The target was a putative MutT family protein from an unclassified Streptomyces, and the sequence used may be only one domain of it.

Target sequence: MTGEESRYTLPVHVHVLVRSGDRVLLLRRSDQLPGGGRWQLPGGHLEEGESVPAAAARELAEETGLFVQEADLRFVHATHYRTSMGAGRLALFFLAGHCTGSVRNLEPDRCRETGFFAMDDLPSGLLPDTARALAAGGDAFSTAGWDPAPDPAPR

The starting design was a minibinder of 63 residues: SGKTPAERNAELTDQGAELFVRVYRELRKRDRRRALQAQDLMRRFPRGEITAEEFVAELERLA

Structure prediction before any mutation:
């Protein structure tokens, strides 16, 4: 709370892969949001006062009604990405083991539908973060948007 | 009714999920300490530390 907070900070997002056989759970964004109609993994922001695994379990419960023990979350991928506005973000992706409950759409103002999709028949229109994570092929880490920006317009 | 214990537990789990969302989202706006208490219940439930009945009851007390 003092003036000693001079370090750069960035938002952390957490995402959860829930599988049913060879299928993965995706949520379809509401048409009124940026990226509306596109599909994404369950997930959201890390909040103050929780660990990363706790945030992943919370987001899953909050959005879908599925409950997973933190010990049953396995880290599978991280992306350090830069938004179009130049802001850095860290996205962390976890594979959920056993879940209690049944999938529900518990955020209907932000999510228009949910579905399980085969990995070889994913819907078109995945959000870039989700597409990148699903295509990672076992790689633990990726970056996006950090390559040199296009030349400045005044060229 | 004829519902098995597992079916009744699944129904309570679904009720708990609905209740968790309402309670957590409301408390996150107004009372961060109680929001963390709701999240703690949500963490303990899949660990088997509380039953589905206890999960629902405790969330109702926080609401």
């Amino acid at each position: 709370m003092t003036g000693e907070e001079s370090r750069y900070t960035l938002p952390v997002h957490v995402h959860v892969l829930v599988r049913s056989g060879d299928r993965v759970l995706l949520l379809r964004r509401s048409d009124q949001l940026p990226g509306g109609g596109r599909w994404q993994l369950p997930g959201g922001h890390l909040e103050e006062g929780e660990s990363v695994p706790a945030a992943a379990a919370r987001e899953l419960a909050e959005e879908t009604g599925l409950f997973v023990q933190e010990a049953d979350l396995r880290f599978v991928h991280a992306t350090h990405y830069r938004t179009s506005m130049g802001a850095g973000r860290l996205a962390l992706f976890f594979l959920a083991g056993h879940c209690t409950g049944s999938v529900r759409n518990l955020e209907p103002d932000r999510c228009r539908e949910t579905g399980f999709f085969a990995m070889d028949d994913l819907p078109s229109g995945l959000l870039p973060d989700t597409a990148r994570a699903l295509a990672a092929g076992g790689d633990a880490f990726s970056t996006a948007g950090w390559d040199p920006a296009p030349d400045p317009a005044p060229r | 009714s004829g519902k098995t214990p597992a079916e009744r537990n699944a129904e309570l789990t679904d009720q708990g999920a609905e209740l968790f969302v309402r309670v957590y989202r409301e408390l996150r706006k107004r009372d961060r300490r109680r929001a963390l208490q709701a999240q703690d219940l949500m963490r303990r439930f899949p660990r088997g530390e509380i039953t589905a009945e206890e999960f629902v009851a405790e969330l109702e007390r926080l609401a």

Every structure here was computed, and each verdict on binding came from scoring a predicted interface, with nothing measured.

The binder sat with its first two helices against a target helix bearing Arg58, Ala61 and Glu62, and against the surrounding loops. Binder residues Thr13, Ala17, Met42, Phe45 and Pro46, together with Phe55 from the third helix, gathered around the target's Phe67. Elsewhere, binder arginines paired with the target's Glu62, Glu70 and Glu107. This design served as the first lead.

## Variant 1: position 18

The substitution was glutamate 18 to methionine, in the binder's first helix, where the glutamate lay against the target's Arg104 and formed a salt bridge with it. The variant ranked worse than the starting design. Methionine only grazed target Arg104 and Leu106. An uncharged side chain cannot keep the ion pair, and this one apparently offered little in exchange.

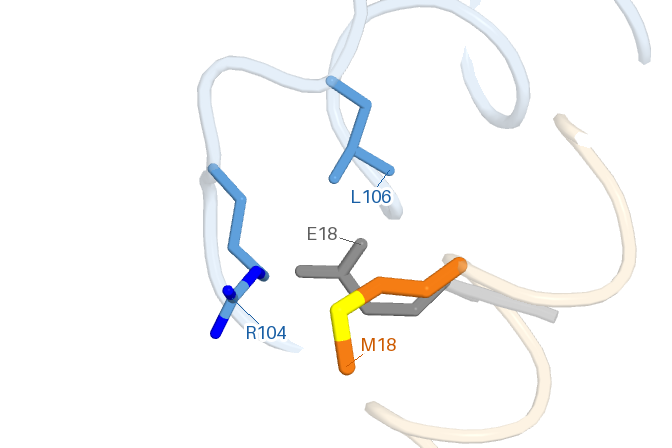
Glutamate 18 to methionine near target Arg104 and Leu106, with the old side chain in gray, the new one in orange and target residues in blue. Only one of the repeated predictions is pictured each time, with dashes for its possible hydrogen bonds; some don't hold up in repeat predictions, and the text doesn't count them.

## Variant 2: position 55

In the third helix, phenylalanine 55 was changed to tryptophan. The original ring touched the target's Phe67. The calculation strongly disfavored this variant and gave no reliable placement of the binder. The larger indole may have crowded the cluster around Phe67 or disturbed the binder's own core.

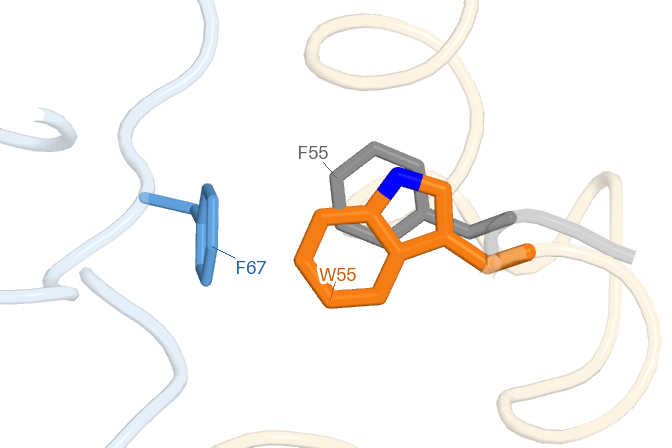
Phenylalanine 55 to tryptophan, with target Phe67.

## Variant 3: position 17

Alanine 17 to proline altered a first-helix residue that nestled against the target's Gly65 and Phe67. By the score, the result was far inferior to the current lead, and its binding mode was uncertain. Proline lacks the amide hydrogen that a helix needs, and its ring may also have fitted poorly so close to the target.

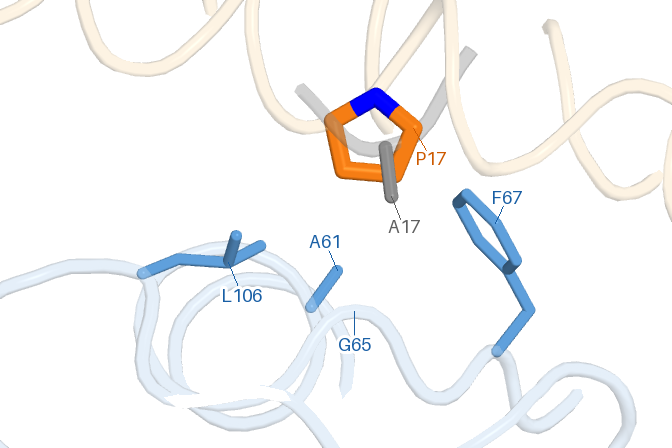
Alanine 17 to proline, with target Ala61, Gly65, Phe67 and Leu106.

## Variant 4: position 14

Aspartate 14, which rested against the target's Arg104 from the first helix, was lengthened to glutamate. This variant ranked worse, although Glu14 formed a salt bridge with Arg104. Farther along the helix, binder Phe20 moved from target Ala61 to Arg58, and binder Arg25 left Glu62 and Glu107 for Asp109. These contacts did not clearly explain the result, but an added salt bridge was evidently no guarantee of a better rank.

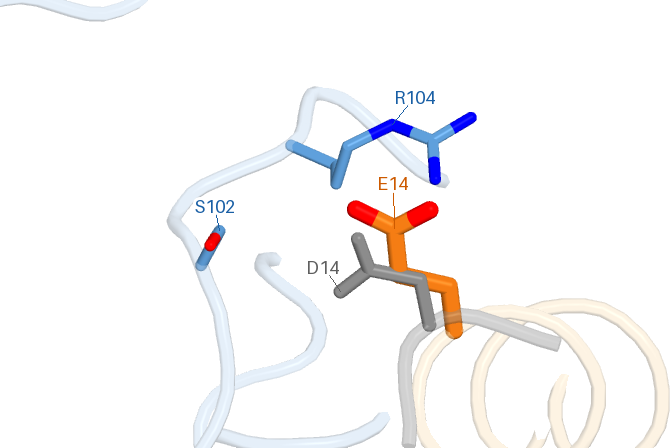
Aspartate 14 to glutamate, with target Ser102 and Arg104.

## Variant 5: position 13

Threonine 13 to valine replaced a hydroxyl with a methyl group where the first helix met the target's Phe67. The calculation favored it, and it became the current lead.

Valine kept the contact with Phe67, and a fully nonpolar side chain of similar shape probably suited the aromatic ring better. Binder Gln39 also settled against target Glu50. Binder Phe20 and Arg25 shifted as they had in variant 4, so those movements alone were unlikely to explain either outcome.

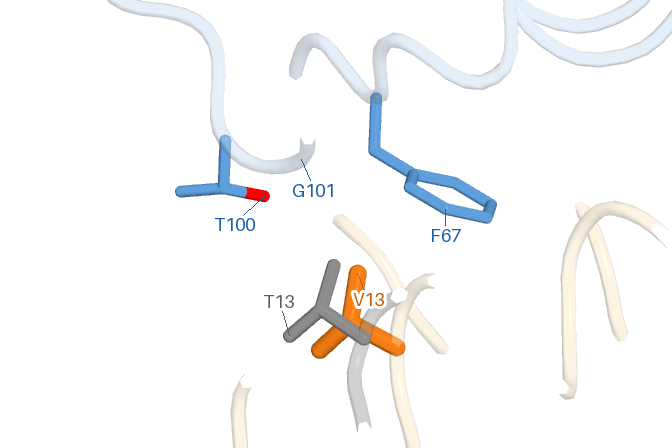
Threonine 13 to valine, with target Phe67, Thr100 and Gly101.

## Variant 6: position 20

On the Val13 lead, phenylalanine 20 was changed to leucine. Its ring, on the first helix, had leaned on the target's Arg58. The variant proved inferior by the score. Leucine touched target Phe67 instead, and despite some new contacts elsewhere, the salt bridges from binder Arg25 to Asp109 and from binder Arg32 to Glu48 disappeared. A flat ring may have supported the arginine in a way that a smaller, branched side chain could not.

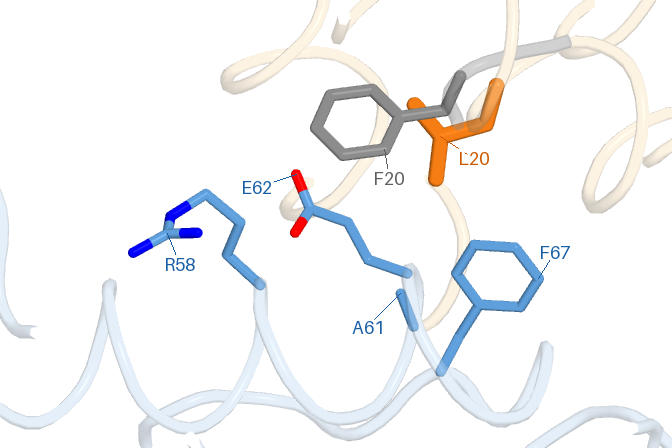
Phenylalanine 20 to leucine, with target Arg58, Ala61, Glu62 and Phe67.

## Variant 7: position 20

The same ring beside target Arg58 was next replaced by a polar group, phenylalanine 20 to glutamine. This ranked far worse than the current lead, with no dependable model of the complex. Glutamine gave up both the ring and its hydrophobic character, which may explain why the drop was so large.

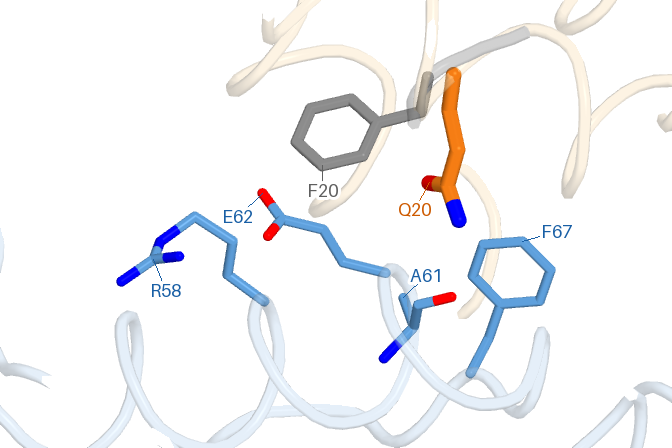
Phenylalanine 20 to glutamine, with target Arg58, Ala61, Glu62 and Phe67.

## Variant 8: position 25

Arginine 25 to lysine kept the charge of a first-helix residue that paired with the target's Asp109 and lay near the like-charged Arg110. The substitution was heavily disfavored by the calculation, which could not dock the binder convincingly. Charge alone seemed insufficient, perhaps because this acidic loop called for the reach and multiple hydrogen-bond donors of arginine.

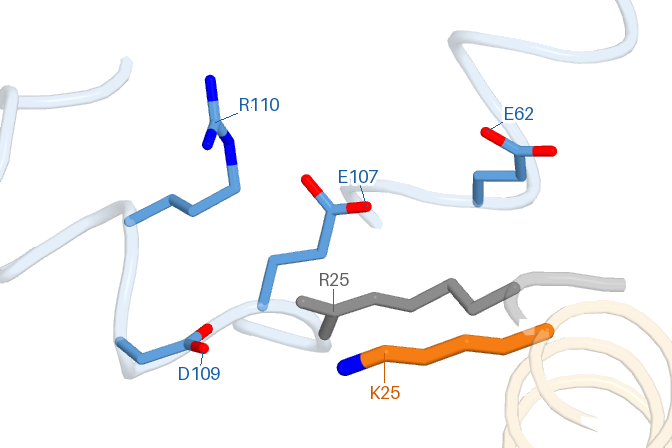
Arginine 25 to lysine, with target Glu62, Glu107, Asp109 and Arg110.

## Variant 9: position 39

In the second helix, glutamine 39 was trimmed to alanine. The glutamine had made a hydrogen bond to the backbone of target Glu48 and touched Glu50. The variant ranked far worse. Alanine held no consistent contact with the target, and new contacts from binder Val13, Phe20 and Arg32 did not compensate. The position appeared to need a long polar side chain to reach the loop.

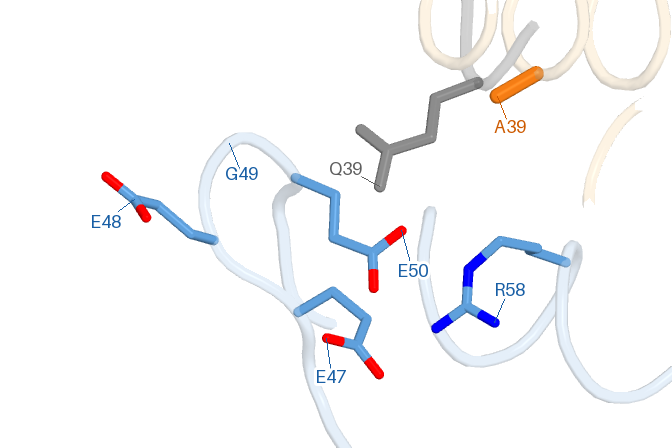
Glutamine 39 to alanine, with target Glu47, Glu48, Gly49, Glu50 and Arg58.

## Variant 10: position 39

Glutamine 39 to arginine changed the same link to the target's Glu48 backbone and Glu50. It was superior by the score, so the current lead now carried Val13 and Arg39.

Arginine preserved the backbone hydrogen bond, lay along target Glu50 and Arg58, and added a salt bridge to Glu47. It probably did the glutamine's job while also complementing the negative charge of this glutamate-rich loop.

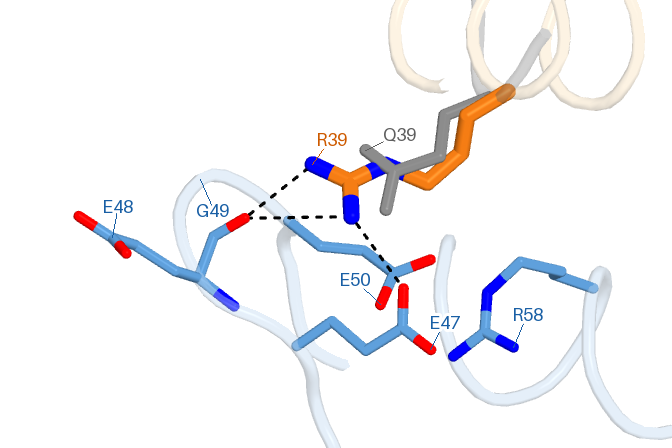
Glutamine 39 to arginine, with target Glu47, Glu48, Gly49, Glu50 and Arg58.

## Variant 11: position 42

One helical turn away, methionine 42 was changed to glutamine. The methionine had spanned the target's Arg58, Ala61 and Phe67. This variant ranked better, and Gln42 joined Val13 and Arg39 in the current lead.

Glutamine stayed against Arg58 and Ala61 but let go of Phe67. Binder Arg43 gained contact with target Ala54 and binder Pro46 with Val68, while binder Arg39 came near the positive charge of Arg58. A polar amide may have suited the charged surroundings, though the contacts offered no clear cause.

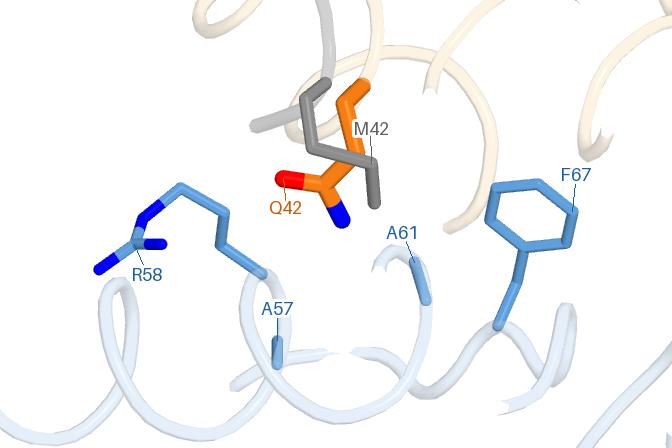
Methionine 42 to glutamine, with target Ala57, Arg58, Ala61 and Phe67.

## Variant 12: position 46

Proline 46 to glycine removed a second-helix ring that fitted against the target's Phe67, Val68 and Gln69. The calculation disfavored this by a wide margin. Glycine merely brushed Val68 and Gln69 and no longer reached Phe67. Lost packing surface and a looser backbone probably both contributed.

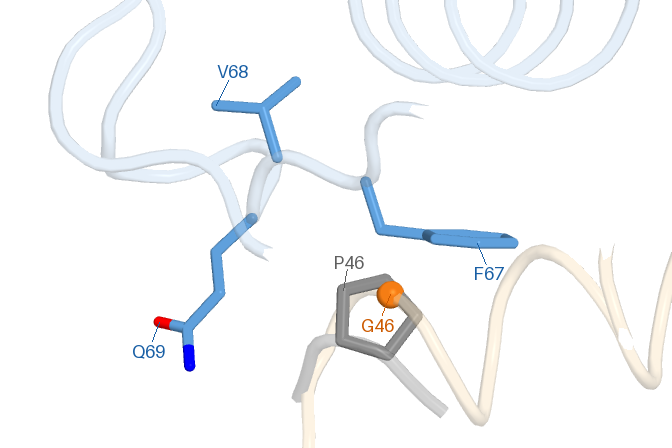
Proline 46 to glycine, with target Phe67, Val68 and Gln69.

## Variant 13: position 21

Valine 21, set against the target's Glu62 and Leu106 from the first helix, was enlarged to leucine. The result was inferior to the current lead by the score. Leucine kept those partners and reached Glu107, while binder Phe20 gained target Ala61 and binder Gln42 gained Phe67. The added contacts did not account for the decline, although the extra bulk may have shifted the helix slightly.

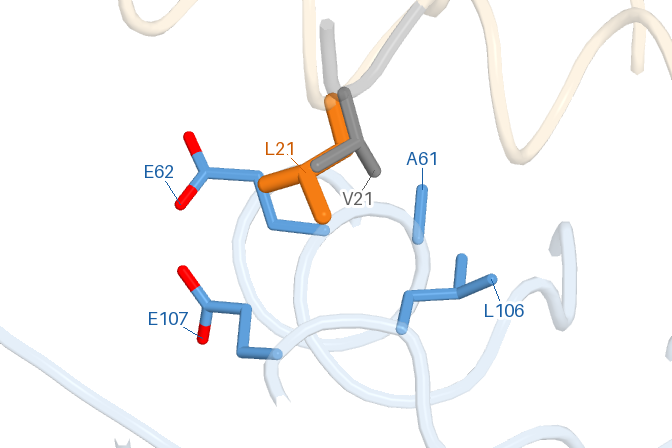
Valine 21 to leucine, with target Ala61, Glu62, Leu106 and Glu107.

## Variant 14: position 20

Phenylalanine 20 to methionine was tested in the current lead, where the ring touched the target's Arg58 and Glu62. It ranked worse. Methionine left Arg58 and lay against Ala61, Glu62 and Phe67. Binder Asp14, Arg39 and Gln42 made new polar contacts, but binder Tyr24 lost target Glu47 and Arg58, and binder Arg28 lost its salt bridge to Glu47. Together with the leucine and glutamine variants, this suggested that the aromatic ring mattered beyond simple hydrophobicity.

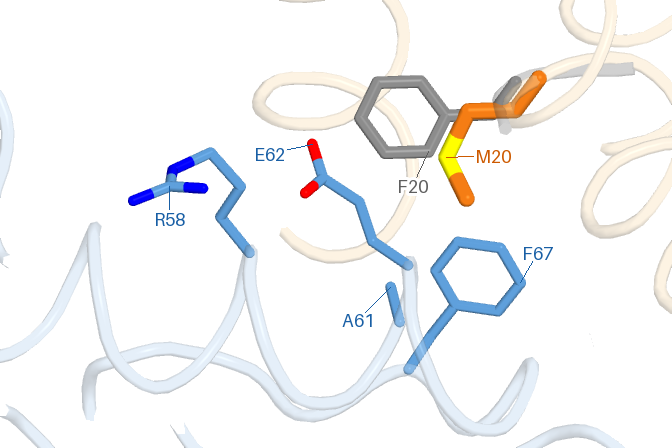
Phenylalanine 20 to methionine, with target Arg58, Ala61, Glu62 and Phe67.

## Variant 15: position 17

Alanine 17 to asparagine put an amide in place of the methyl group facing target Gly65 and Phe67. The score marked it as far inferior, and the binder's position could not be predicted with confidence. A larger, polar group probably found neither room nor suitable partners there.

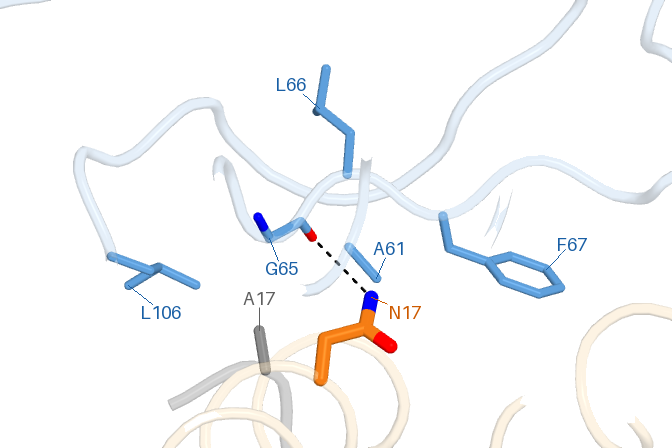
Alanine 17 to asparagine, with target Ala61, Gly65, Leu66, Phe67 and Leu106.

## Variant 16: position 45

Phenylalanine 45, the second helix's aromatic contact with target Phe67, was changed to tryptophan. This variant ranked far worse. Tryptophan still touched Phe67 and also reached Thr100, so the contacts alone did not explain the fall. As at position 55, the bigger ring may have strained a closely fitted cluster.

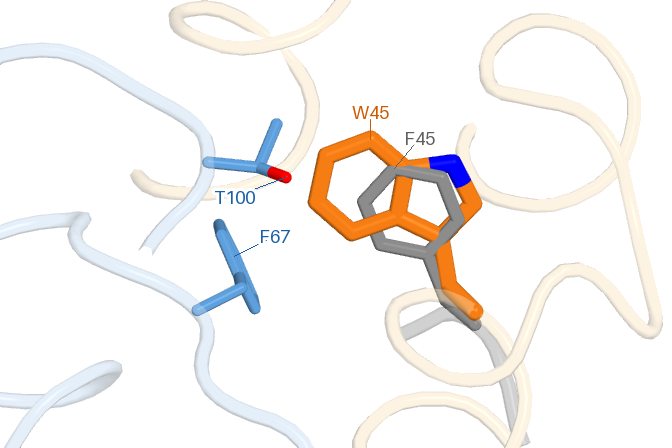
Phenylalanine 45 to tryptophan, with target Phe67 and Thr100.

## Variant 17: position 17

Alanine 17 to leucine placed a larger nonpolar side chain at the contact with target Gly65 and Phe67. The calculation strongly disfavored it and yielded no trustworthy arrangement of the complex. Since proline, asparagine and leucine all fared poorly despite their different chemistry, lack of space was the simplest shared explanation.

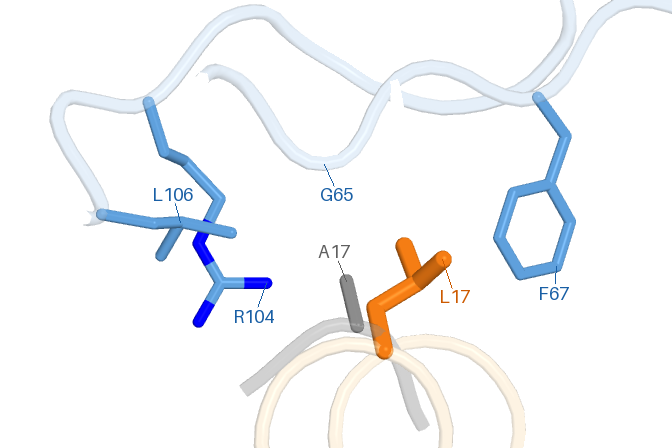
Alanine 17 to leucine, with target Gly65, Phe67, Arg104 and Leu106.

## The final design

The best design overall was variant 11, combining threonine 13 to valine, glutamine 39 to arginine and methionine 42 to glutamine. It ranked far better than the starting design, and its interface was predicted with confidence.

Final sequence: SGKTPAERNAELVDQGAELFVRVYRELRKRDRRRALQARDLQRRFPRGEITAEEFVAELERLA

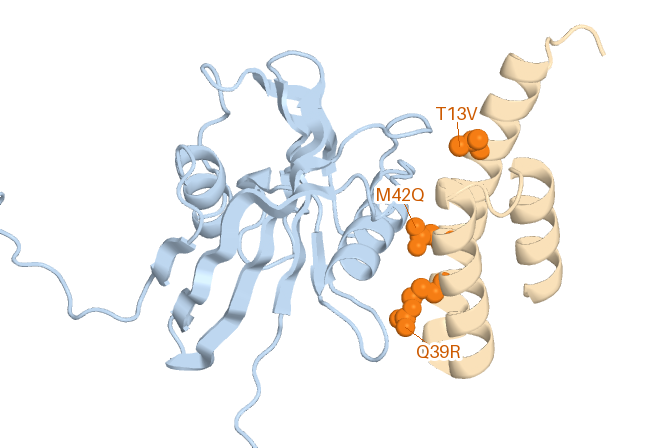
The whole final complex, with the target in pale blue, the binder in pale orange and the side chains that differ from the start as orange spheres.

## What the predictions favored

Around the target's Phe67, the predictions favored a snug nonpolar cluster of binder residues: valine at 13, a small alanine at 17, phenylalanines at 45 and 55, and proline at 46. Along the target helix, they preferred an aromatic ring at binder position 20, a compact valine at 21 and glutamine over methionine at 42.

The charged surroundings were best matched by arginine at binder position 39, facing the target's Glu47 to Glu50 loop, and at 25, facing Asp109. Binder Asp14 and Glu18 complemented target Arg104, and both formed salt bridges with it in the final model.

The changes to avoid, by these predictions, were added bulk at binder positions 17, 21, 45 and 55, loss of the ring at 20 or 46, a side chain too short to reach the loop at 39, and loss of the charge at 18. Even keeping the charge was not enough when lysine replaced Arg25 or glutamate replaced Asp14.